A surface that mixes greasy side chains with carboxylates and exposed backbone poses a chemical problem: a binder must cover the nonpolar patches without leaving polar groups buried and unpaired. The target here, a nucleotide pyrophosphohydrolase from Vibrionales, presented such a surface to a nanobody of 123 residues. All structures and effects on binding were computed rather than measured.

Target sequence: MNSVVYIAGSFKHLDKMEAVKAQLMAAGIETLISAPDQSQGIEGCLARICQADVIYILNFGGYVGKSVAMDIGYALGKEKTVYALEAIDDPDITHLIDGTLNPQQLISMLGESQL

Starting nanobody: QVQLVESGGGLVQAGGSLRLSCTASGRSFSIVNVAWFRQAPGKERDRVSAIILVNSNTWYHDSVKGRFTISRDNAKNTVYLQMNSLKPEDTAVYYCAARVRALSGRYRFARYWGQGTQVTVSS

Computed backbone of the complex, before any changes:
């Protein structure tokens, strides 16, 4: 399994991001998240987004904050695949991502052989 | 690589219907999602609808909800866009695009585009 996932989310959801990271890692998927002490905004995340194959937005209740919205913008500019856990309410963002799926569906998609 | 071929475009009166098809061919790839885009003259290319193949989750732009339906036929390796209640504002070149995962190496999911098919809706 060769895919790398970057989990983007608010630091207030760090425990949930770590849980999803552990789930993906247990399935053999290399997984990155933002460090808890990052204060450099979206530019501090550029190398991790560039390294990833899939950007996974761990959002809740339709909400996406400023930092995550900037991660999405950069990921789209780098032509990365972007999925979210839940639908995004913001009309400027919701049609820009590739779709929604939960962590188990993401694992299935990344591990599934089609040919 | 992957080749995408659209079909089903044409000229139709307002209120009418068309069904677009997007057929994928090629080897050594896994398709992860398919989307339909459209581009009217002088406008940016906009996403109209999408489907994630692992779970069949669909998405529709608000301007087409209730009128357009995306679907798949795995046996034919084809994704469809059923377009009902067509309006002159739907006139555009429609493109299918697929995100694919290469079967080897560490690889970003590449997006491949078809050539596009013209849809013209007259009053």
């Amino acid at each position: 399994m060769n895919s790398v996932v970057y989990i983007a989310g608010s630091f207030k959801h760090l425990d949930k991001m770590e849980a999803v990271k552990a789930q993906l890692m247990a399935a053999g998927i290399e997984t990155l998240i933002s460090a808890p002490d990052q204060s450099q905004g979206i530019e501090g995340c550029l190398a991790r987004i560039c390294q990833a194959d899939v950007i996974y937005i761990l959002n809740f209740g339709g909400y996406v904050g400023k930092s995550v919205a900037m991660d999405i913008g950069y990921a789209l500019g780098k032509e990365k695949t972007v999925y979210a856990l839940e639908a995004i309410d913001d009309p400027d963002i919701t049609h820009l991502i590739d779709g929604t799926l939960n962590p188990q569906q993401l694992i299935s998609m990344l591990g599934e052989s089609q040919l | 690589q992957v080749q995408l071929v659209e079909s089903g475009g044409g000229l139709v009166q307002a209120g009418g219907s068309l069904r677009l098809s997007c057929t994928a061919s090629g080897r050594s790839f896994s398709i992860v999602n398919v989307a339909w885009f459209r581009q009217a003259p002088g406008k940016e290319r906009d996403r109209v609808s999408a489907i994630i193949l692992v779970n069949s989750n669909t998405w529709y732009h608000d301007s087409v909800k209730g009128r357009f339906t995306i679907s798949r036929d795995n046996a034919k390796n084809t994704v469809y866009l059923q377009m009902n209640s067509l309006k002159p504002e739907d006139t555009a070149v429609y493109y299918c695009a697929a995100r694919v995962r290469a079967l080897s190496g560490r690889y970003r999911f590449a997006r491949y585009w078809g050539q596009g098919t013209q849809v013209t809706v007259s009053s």

Numbering runs sequentially along each chain, not by an antibody convention. Every substitution was in the nanobody, and each mutant was made from and compared with the running best, initially the starting design.

The first mutant combined Ser30→Asn in CDR1 with Arg99→His in CDR3. Ser30 had no steady contact, whereas Arg99 formed a salt bridge with target Asp98, packed against Thr81 and hydrogen-bonded to the backbone of Glu79 and Lys80. Relative to the running best, the pair was predicted to disfavor complex formation. No reliable pose emerged. Histidine, shorter and mostly uncharged, probably could not sustain the salt bridge, although the two substitutions were not separated.

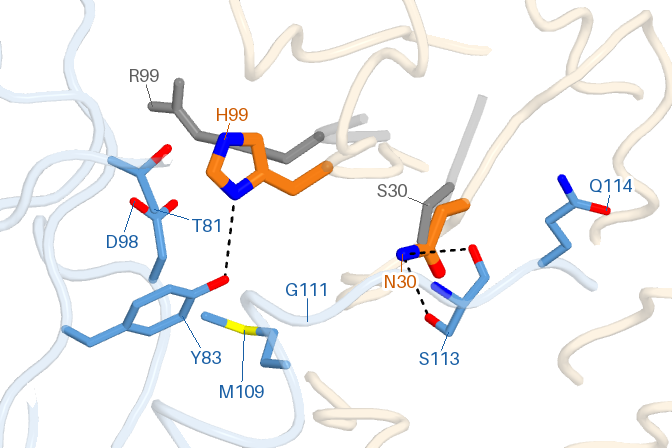
Arg99→His and Ser30→Asn with target Thr81, Asp98 and Met109; in the close-ups, old side chains are gray, new ones orange and target residues blue. These views use one predicted model apiece and draw its polar contacts as dashes; some don't hold up in repeat predictions, and the text doesn't count them.

Val54→Gln in CDR2 was paired with Ser104→Phe in CDR3. Val54 lay against target Met109, and Ser104 had no lasting partner. The mutant showed reduced predicted binding and could not be placed with confidence. A polar amide may suit the methionine poorly, but the bulky phenylalanine could also have interfered.

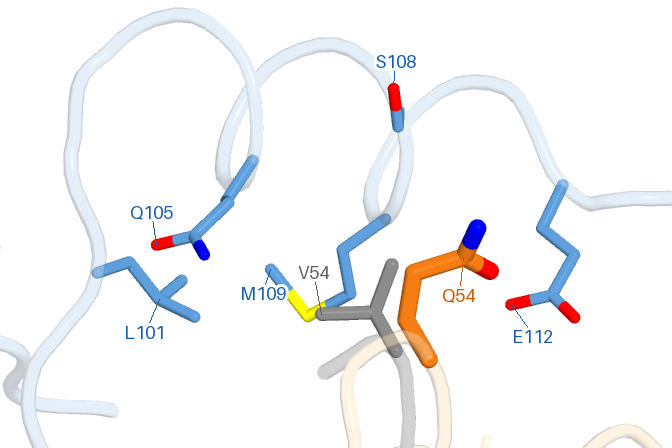
Val54→Gln with target Gln105, Ser108 and Met109.

Next came Arg27→Tyr in CDR1 and Asn57→Phe in CDR2. Arg27 made no steady contact, while Asn57 hydrogen-bonded to the backbone of target Thr100. In this mutant the modelled interaction was weakened, and the binding geometry became uncertain. A phenyl ring cannot replace that hydrogen bond, which may account for part of the loss.

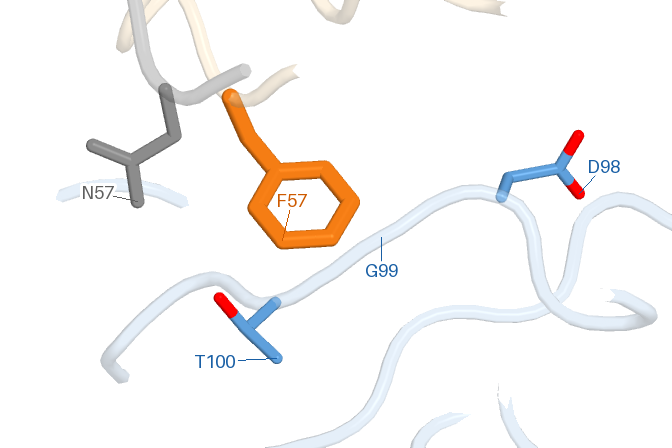
Asn57→Phe with target Asp98, Gly99 and Thr100.

Asn55→Arg altered a CDR2 residue that both packed against and hydrogen-bonded to target Gln105. The substitution appeared to impair predicted binding, leaving no dependable pose. Arginine can donate hydrogen bonds too, so the likely difficulty was fitting a long, charged side chain where a compact amide had sat.

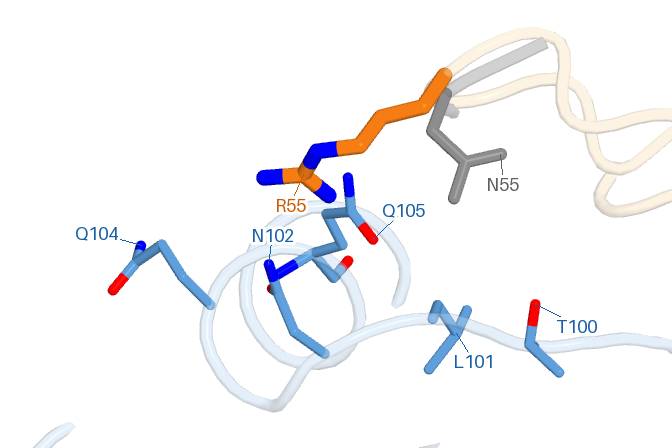
Asn55→Arg, laid onto the earlier design's pose, with target Thr100 and Gln105.

Phe29→Leu in CDR1 and Ser104→Thr changed residues that had no persistent contact with the target. Together they seemed to leave computed complex formation essentially unaffected, and neither was retained. Leu29 only grazed target Leu115 and Thr104 found no partner, as might be expected of modest changes outside the main interface.

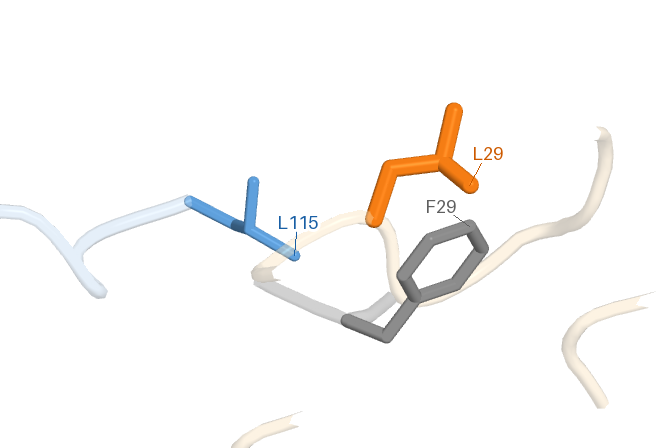
Phe29→Leu with target Leu115.

Ser30→Asn was then combined with Arg99→Thr, again replacing the uninvolved serine and the arginine that paired with target Asp98. The mutant showed reduced binding in the prediction, with no well-defined complex. Threonine has neither the reach nor the charge of arginine, although Asn30 remained a possible contributor.

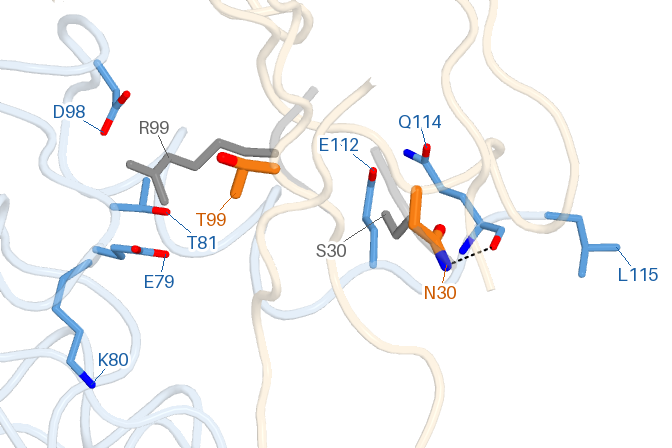
Arg99→Thr and Ser30→Asn with target Lys80, Thr81 and Asp98.

Phe29→Trp accompanied Arg106→Phe in CDR3. Neither original residue touched the target consistently. The computed interaction was weakened, and no trustworthy pose was found. The contacts did not explain this result.

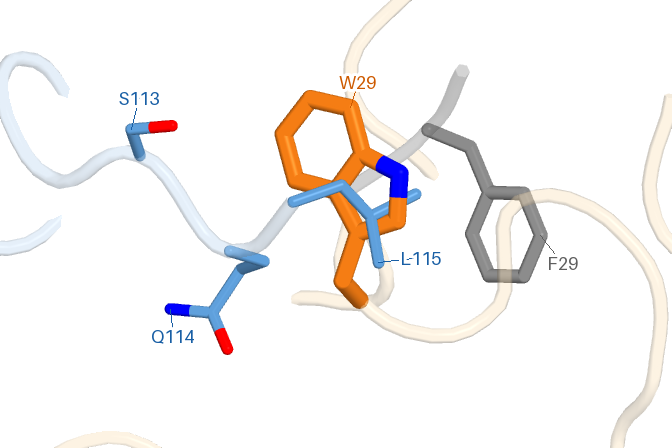
Phe29→Trp, laid onto the earlier design's pose, with target Ser113, Gln114 and Leu115.

Another mutant joined Phe29→Leu to Arg108→Ile in CDR3. Phe29 lay clear of the target, while the backbone of Arg108 hydrogen-bonded to target Asp53. The pair appeared to impair modelled binding, and the placement became unreliable. Because Leu29 had been tolerated earlier, Ile108 was the likelier cause. Isoleucine retains the backbone groups, but its branching could have distorted the loop, or the positive charge may have mattered near the aspartate.

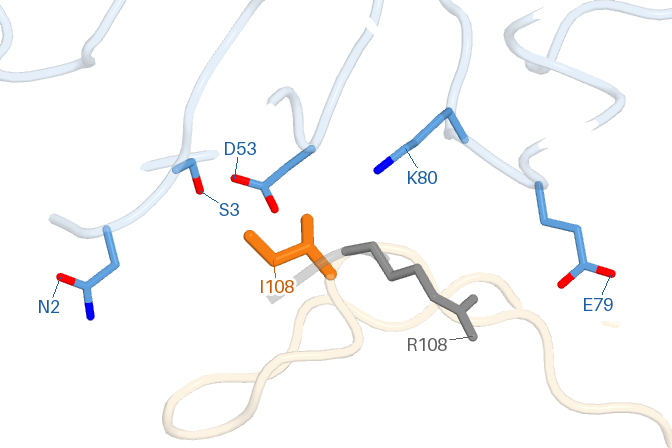
Arg108→Ile, laid onto the earlier design's pose, with target Asp53, Glu79 and Lys80.

Ser30→Tyr was tested with Asn57→Ser. Of the old residues, only Asn57 had a steady contact, its hydrogen bond to the target's Thr100 backbone. Relative to the running best, the pair was predicted to disfavor complex formation, and no clear pose resulted. Serine may have been too short to make that bond, though the added bulk of Tyr30 could not be excluded.

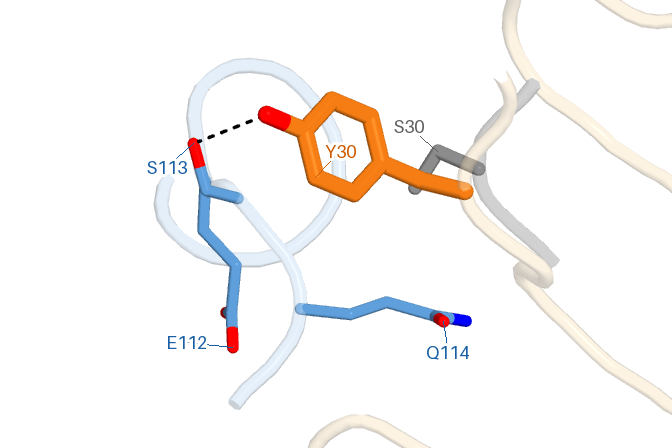
Ser30→Tyr with target Glu112, Ser113 and Gln114.

Arg99→Tyr, made alone, replaced the side chain that engaged target Asp98, Thr81 and the backbone of Glu79 and Lys80. The mutant showed reduced predicted binding and lacked a convincing pose. Here the loss could be assigned to position 99. Histidine, threonine and tyrosine can all form hydrogen bonds, which suggested that the missing feature was a positive charge on a flexible chain.

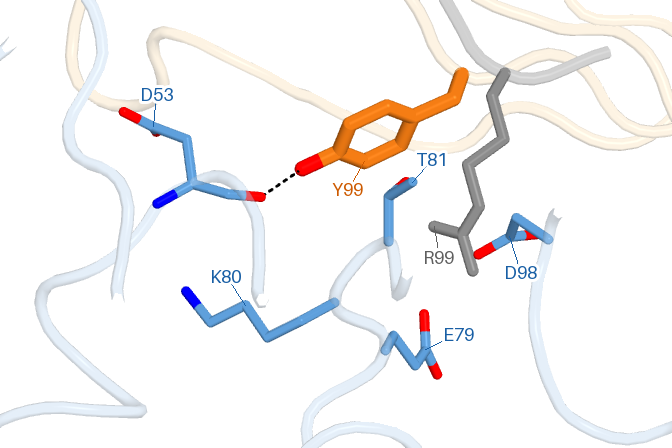
Arg99→Tyr with target Glu79, Lys80, Thr81 and Asp98.

Ile52→Val removed one methylene group from a CDR2 residue that packed against target Tyr83, Gly99 and Thr100. The modelled interaction was greatly strengthened, and this mutant became the running best. Val52 kept the contacts with Tyr83 and Gly99 but gave up Thr100, while nanobody Trp59 gained a hydrogen bond to target Thr94. Glycine offers no side chain to pack against, so a partner must approach its backbone closely. The slightly smaller valine probably let CDR2 settle there while still supplying a nonpolar surface.

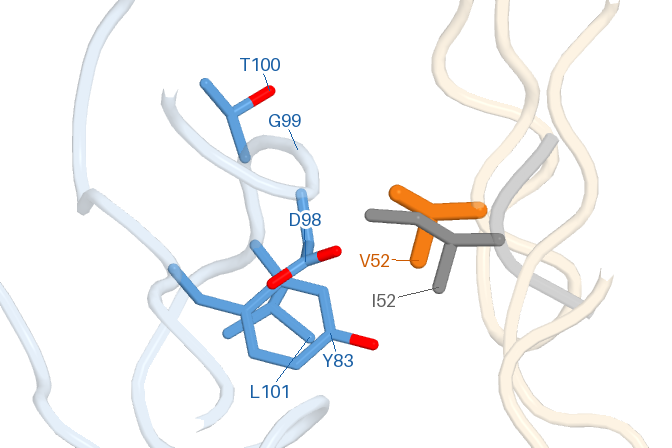
Ile52→Val with target Tyr83, Gly99 and Thr100.

On this background, Asn55→Thr was combined with Leu103→Asn in CDR3. Asn55 now hydrogen-bonded to the target's Thr100 backbone as well as engaging Gln105, and Leu103 merely brushed Ser113. The pair appeared to impair predicted binding severely, and no credible pose remained. Threonine may have been unable to span both partners of the amide, consistent with the earlier sensitivity of position 55, but Asn103 might have shared responsibility.

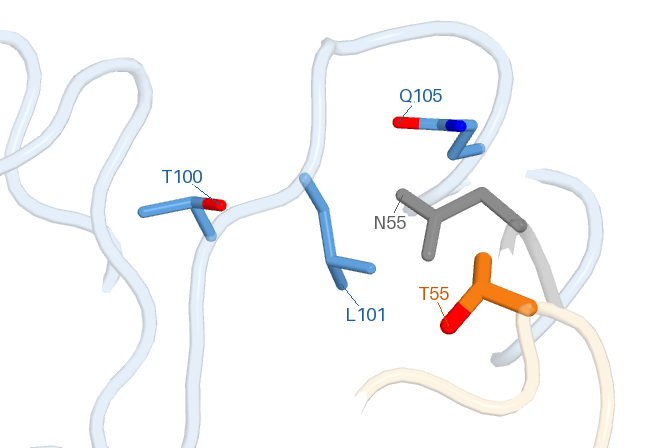
Asn55→Thr with target Thr100, Leu101 and Gln105.

Leu103→Tyr changed only the leucine that skimmed target Ser113. Relative to the running best, it seemed to leave computed complex formation about the same, and it was set aside. The tyrosine made only glancing contact with target Gln114 and Leu115, probably too little to matter.

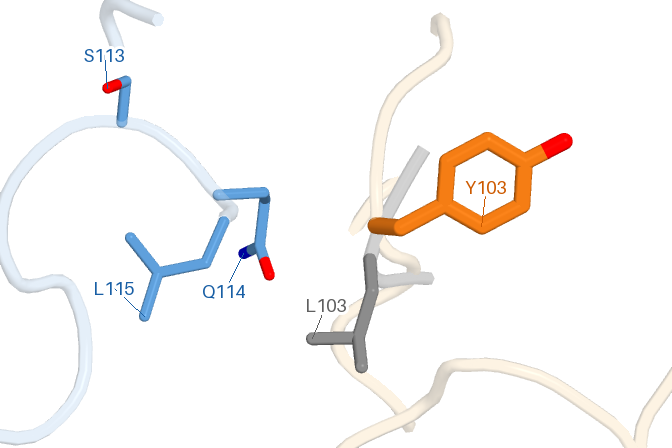
Leu103→Tyr with target Ser113, Gln114 and Leu115.

Leu103→Tyr was then paired with Arg101→Leu, also in CDR3. Leu103 lay at the fringe by target Ser113, and Arg101 made only faint contact with Met109, Leu110 and Gln114. The mutant showed improved predicted binding, and both substitutions were carried forward. Nanobody Leu101 packed against target Met109, Leu110 and Ser113, and Tyr103 against Gln114. Elsewhere, Arg106 gained a salt bridge with target Asp53 and Tyr107 gained packing with Gln114, while Val52 lost its contact with Tyr83. Since Tyr103 alone had changed little, the gain probably depended on the leucine, which suits a hydrophobic helix face better than a charged guanidinium group does. The two may nevertheless have cooperated.

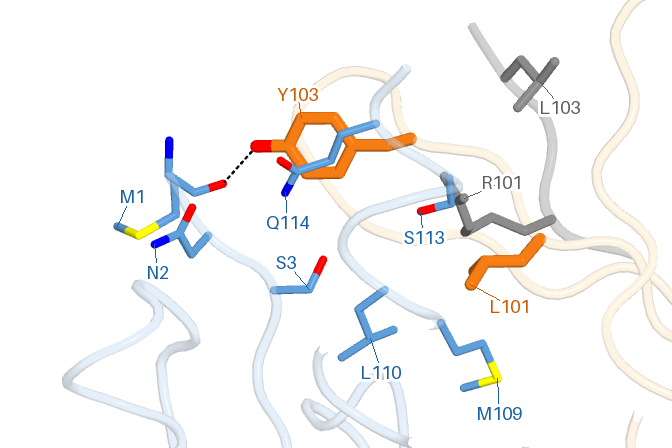
Arg101→Leu and Leu103→Tyr with target Met109, Leu110, Ser113 and Gln114.

Val52→Ala and Leu101→Asn altered the residues resting on target Gly99 and on Met109, Leu110 and Ser113, respectively. In this mutant the computed interaction was sharply weakened, and the pose could no longer be defined. Alanine may have left a gap, and asparagine would have set a polar group against the hydrophobic patch. Either could have been responsible.

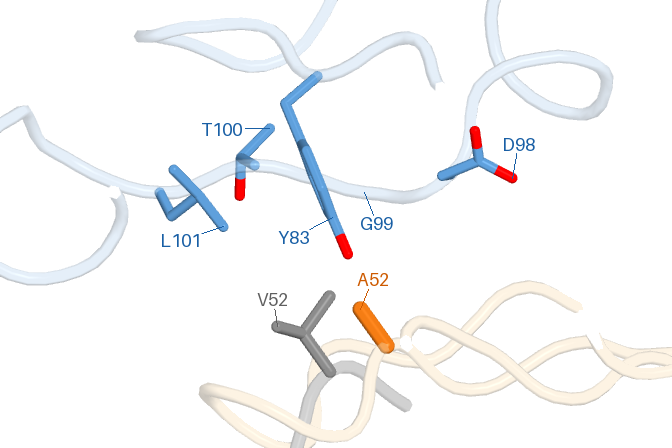
Val52→Ala with target Tyr83 and Gly99.

Arg99→Lys was combined with Tyr107→Gln in CDR3. Arg99 formed its salt bridge with target Asp98 and both packed against and hydrogen-bonded to Thr81. Tyr107 lay against Asp53, Leu110 and Gln114, hydrogen-bonding to Gln114 and the Leu110 backbone. The pair appeared to improve predicted binding and became the running best. Lys99 preserved the salt bridge and the Thr81 hydrogen bond, in keeping with a need for a flexible cation. Gln107 kept the bond to Leu110 and added others to Ser113 and Ser3, packed against Asn2, and paired its backbone with that of Met1. Val52 also regained Tyr83. The slimmer amide plausibly linked the target's amino terminus to its terminal helix, but neither substitution could be credited alone.

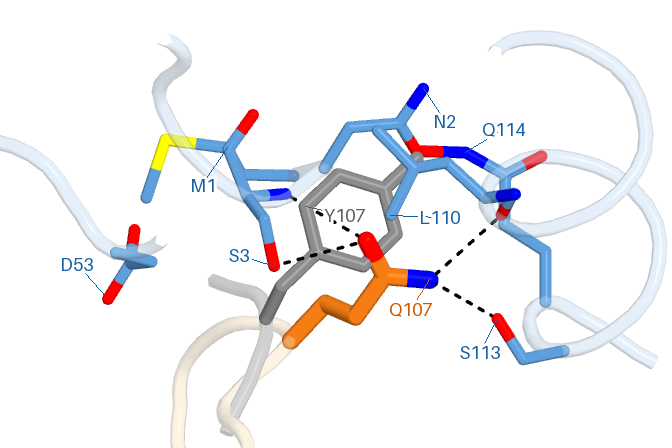
Tyr107→Gln with target Met1, Asn2, Ser3, Leu110 and Ser113.

The best design overall thus carried Ile52→Val, Arg99→Lys, Arg101→Leu, Leu103→Tyr and Tyr107→Gln. Its interface was modelled with confidence, and it was predicted to bind far better than the starting nanobody.

Final nanobody: QVQLVESGGGLVQAGGSLRLSCTASGRSFSIVNVAWFRQAPGKERDRVSAIVLVNSNTWYHDSVKGRFTISRDNAKNTVYLQMNSLKPEDTAVYYCAAKVLAYSGRQRFARYWGQGTQVTVSS

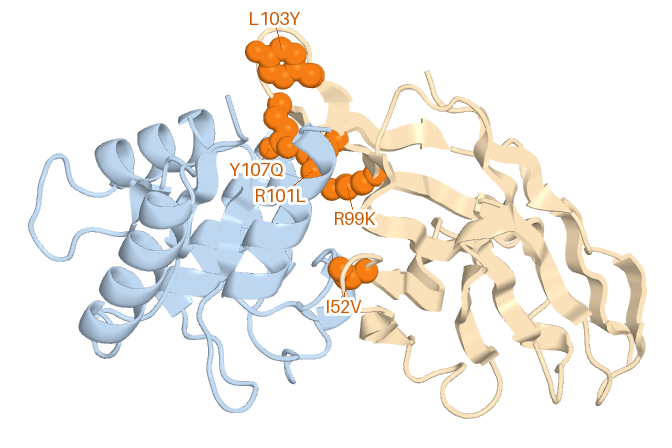
The final complex, with the target pale blue, the nanobody pale orange and side chains that differ from the start as orange spheres.

The predictions favored a binder that met the target's aspartates with flexible cations: Lys99 and framework Arg47 at Asp98, and Arg106 at Asp53. They favored nonpolar cover for target Met109 and Leu110, supplied by Val32, Leu101 and Phe109, and a compact valine at position 52 against target Tyr83 and Gly99. Neutral amides served the polar positions, with Asn33 at target Tyr83, Asn55 and Asn57 around Thr100 and Gln105, and Gln107 between Ser3 and Ser113, while Trp59 covered Thr94 and His95. The clearest changes to avoid were removing the charge at position 99 and placing arginine at 55. On the weaker evidence of paired substitutions, the predictions also disfavored replacing Asn57 or Arg108, shrinking position 52 to alanine, and putting polar side chains against the target's hydrophobic helix face.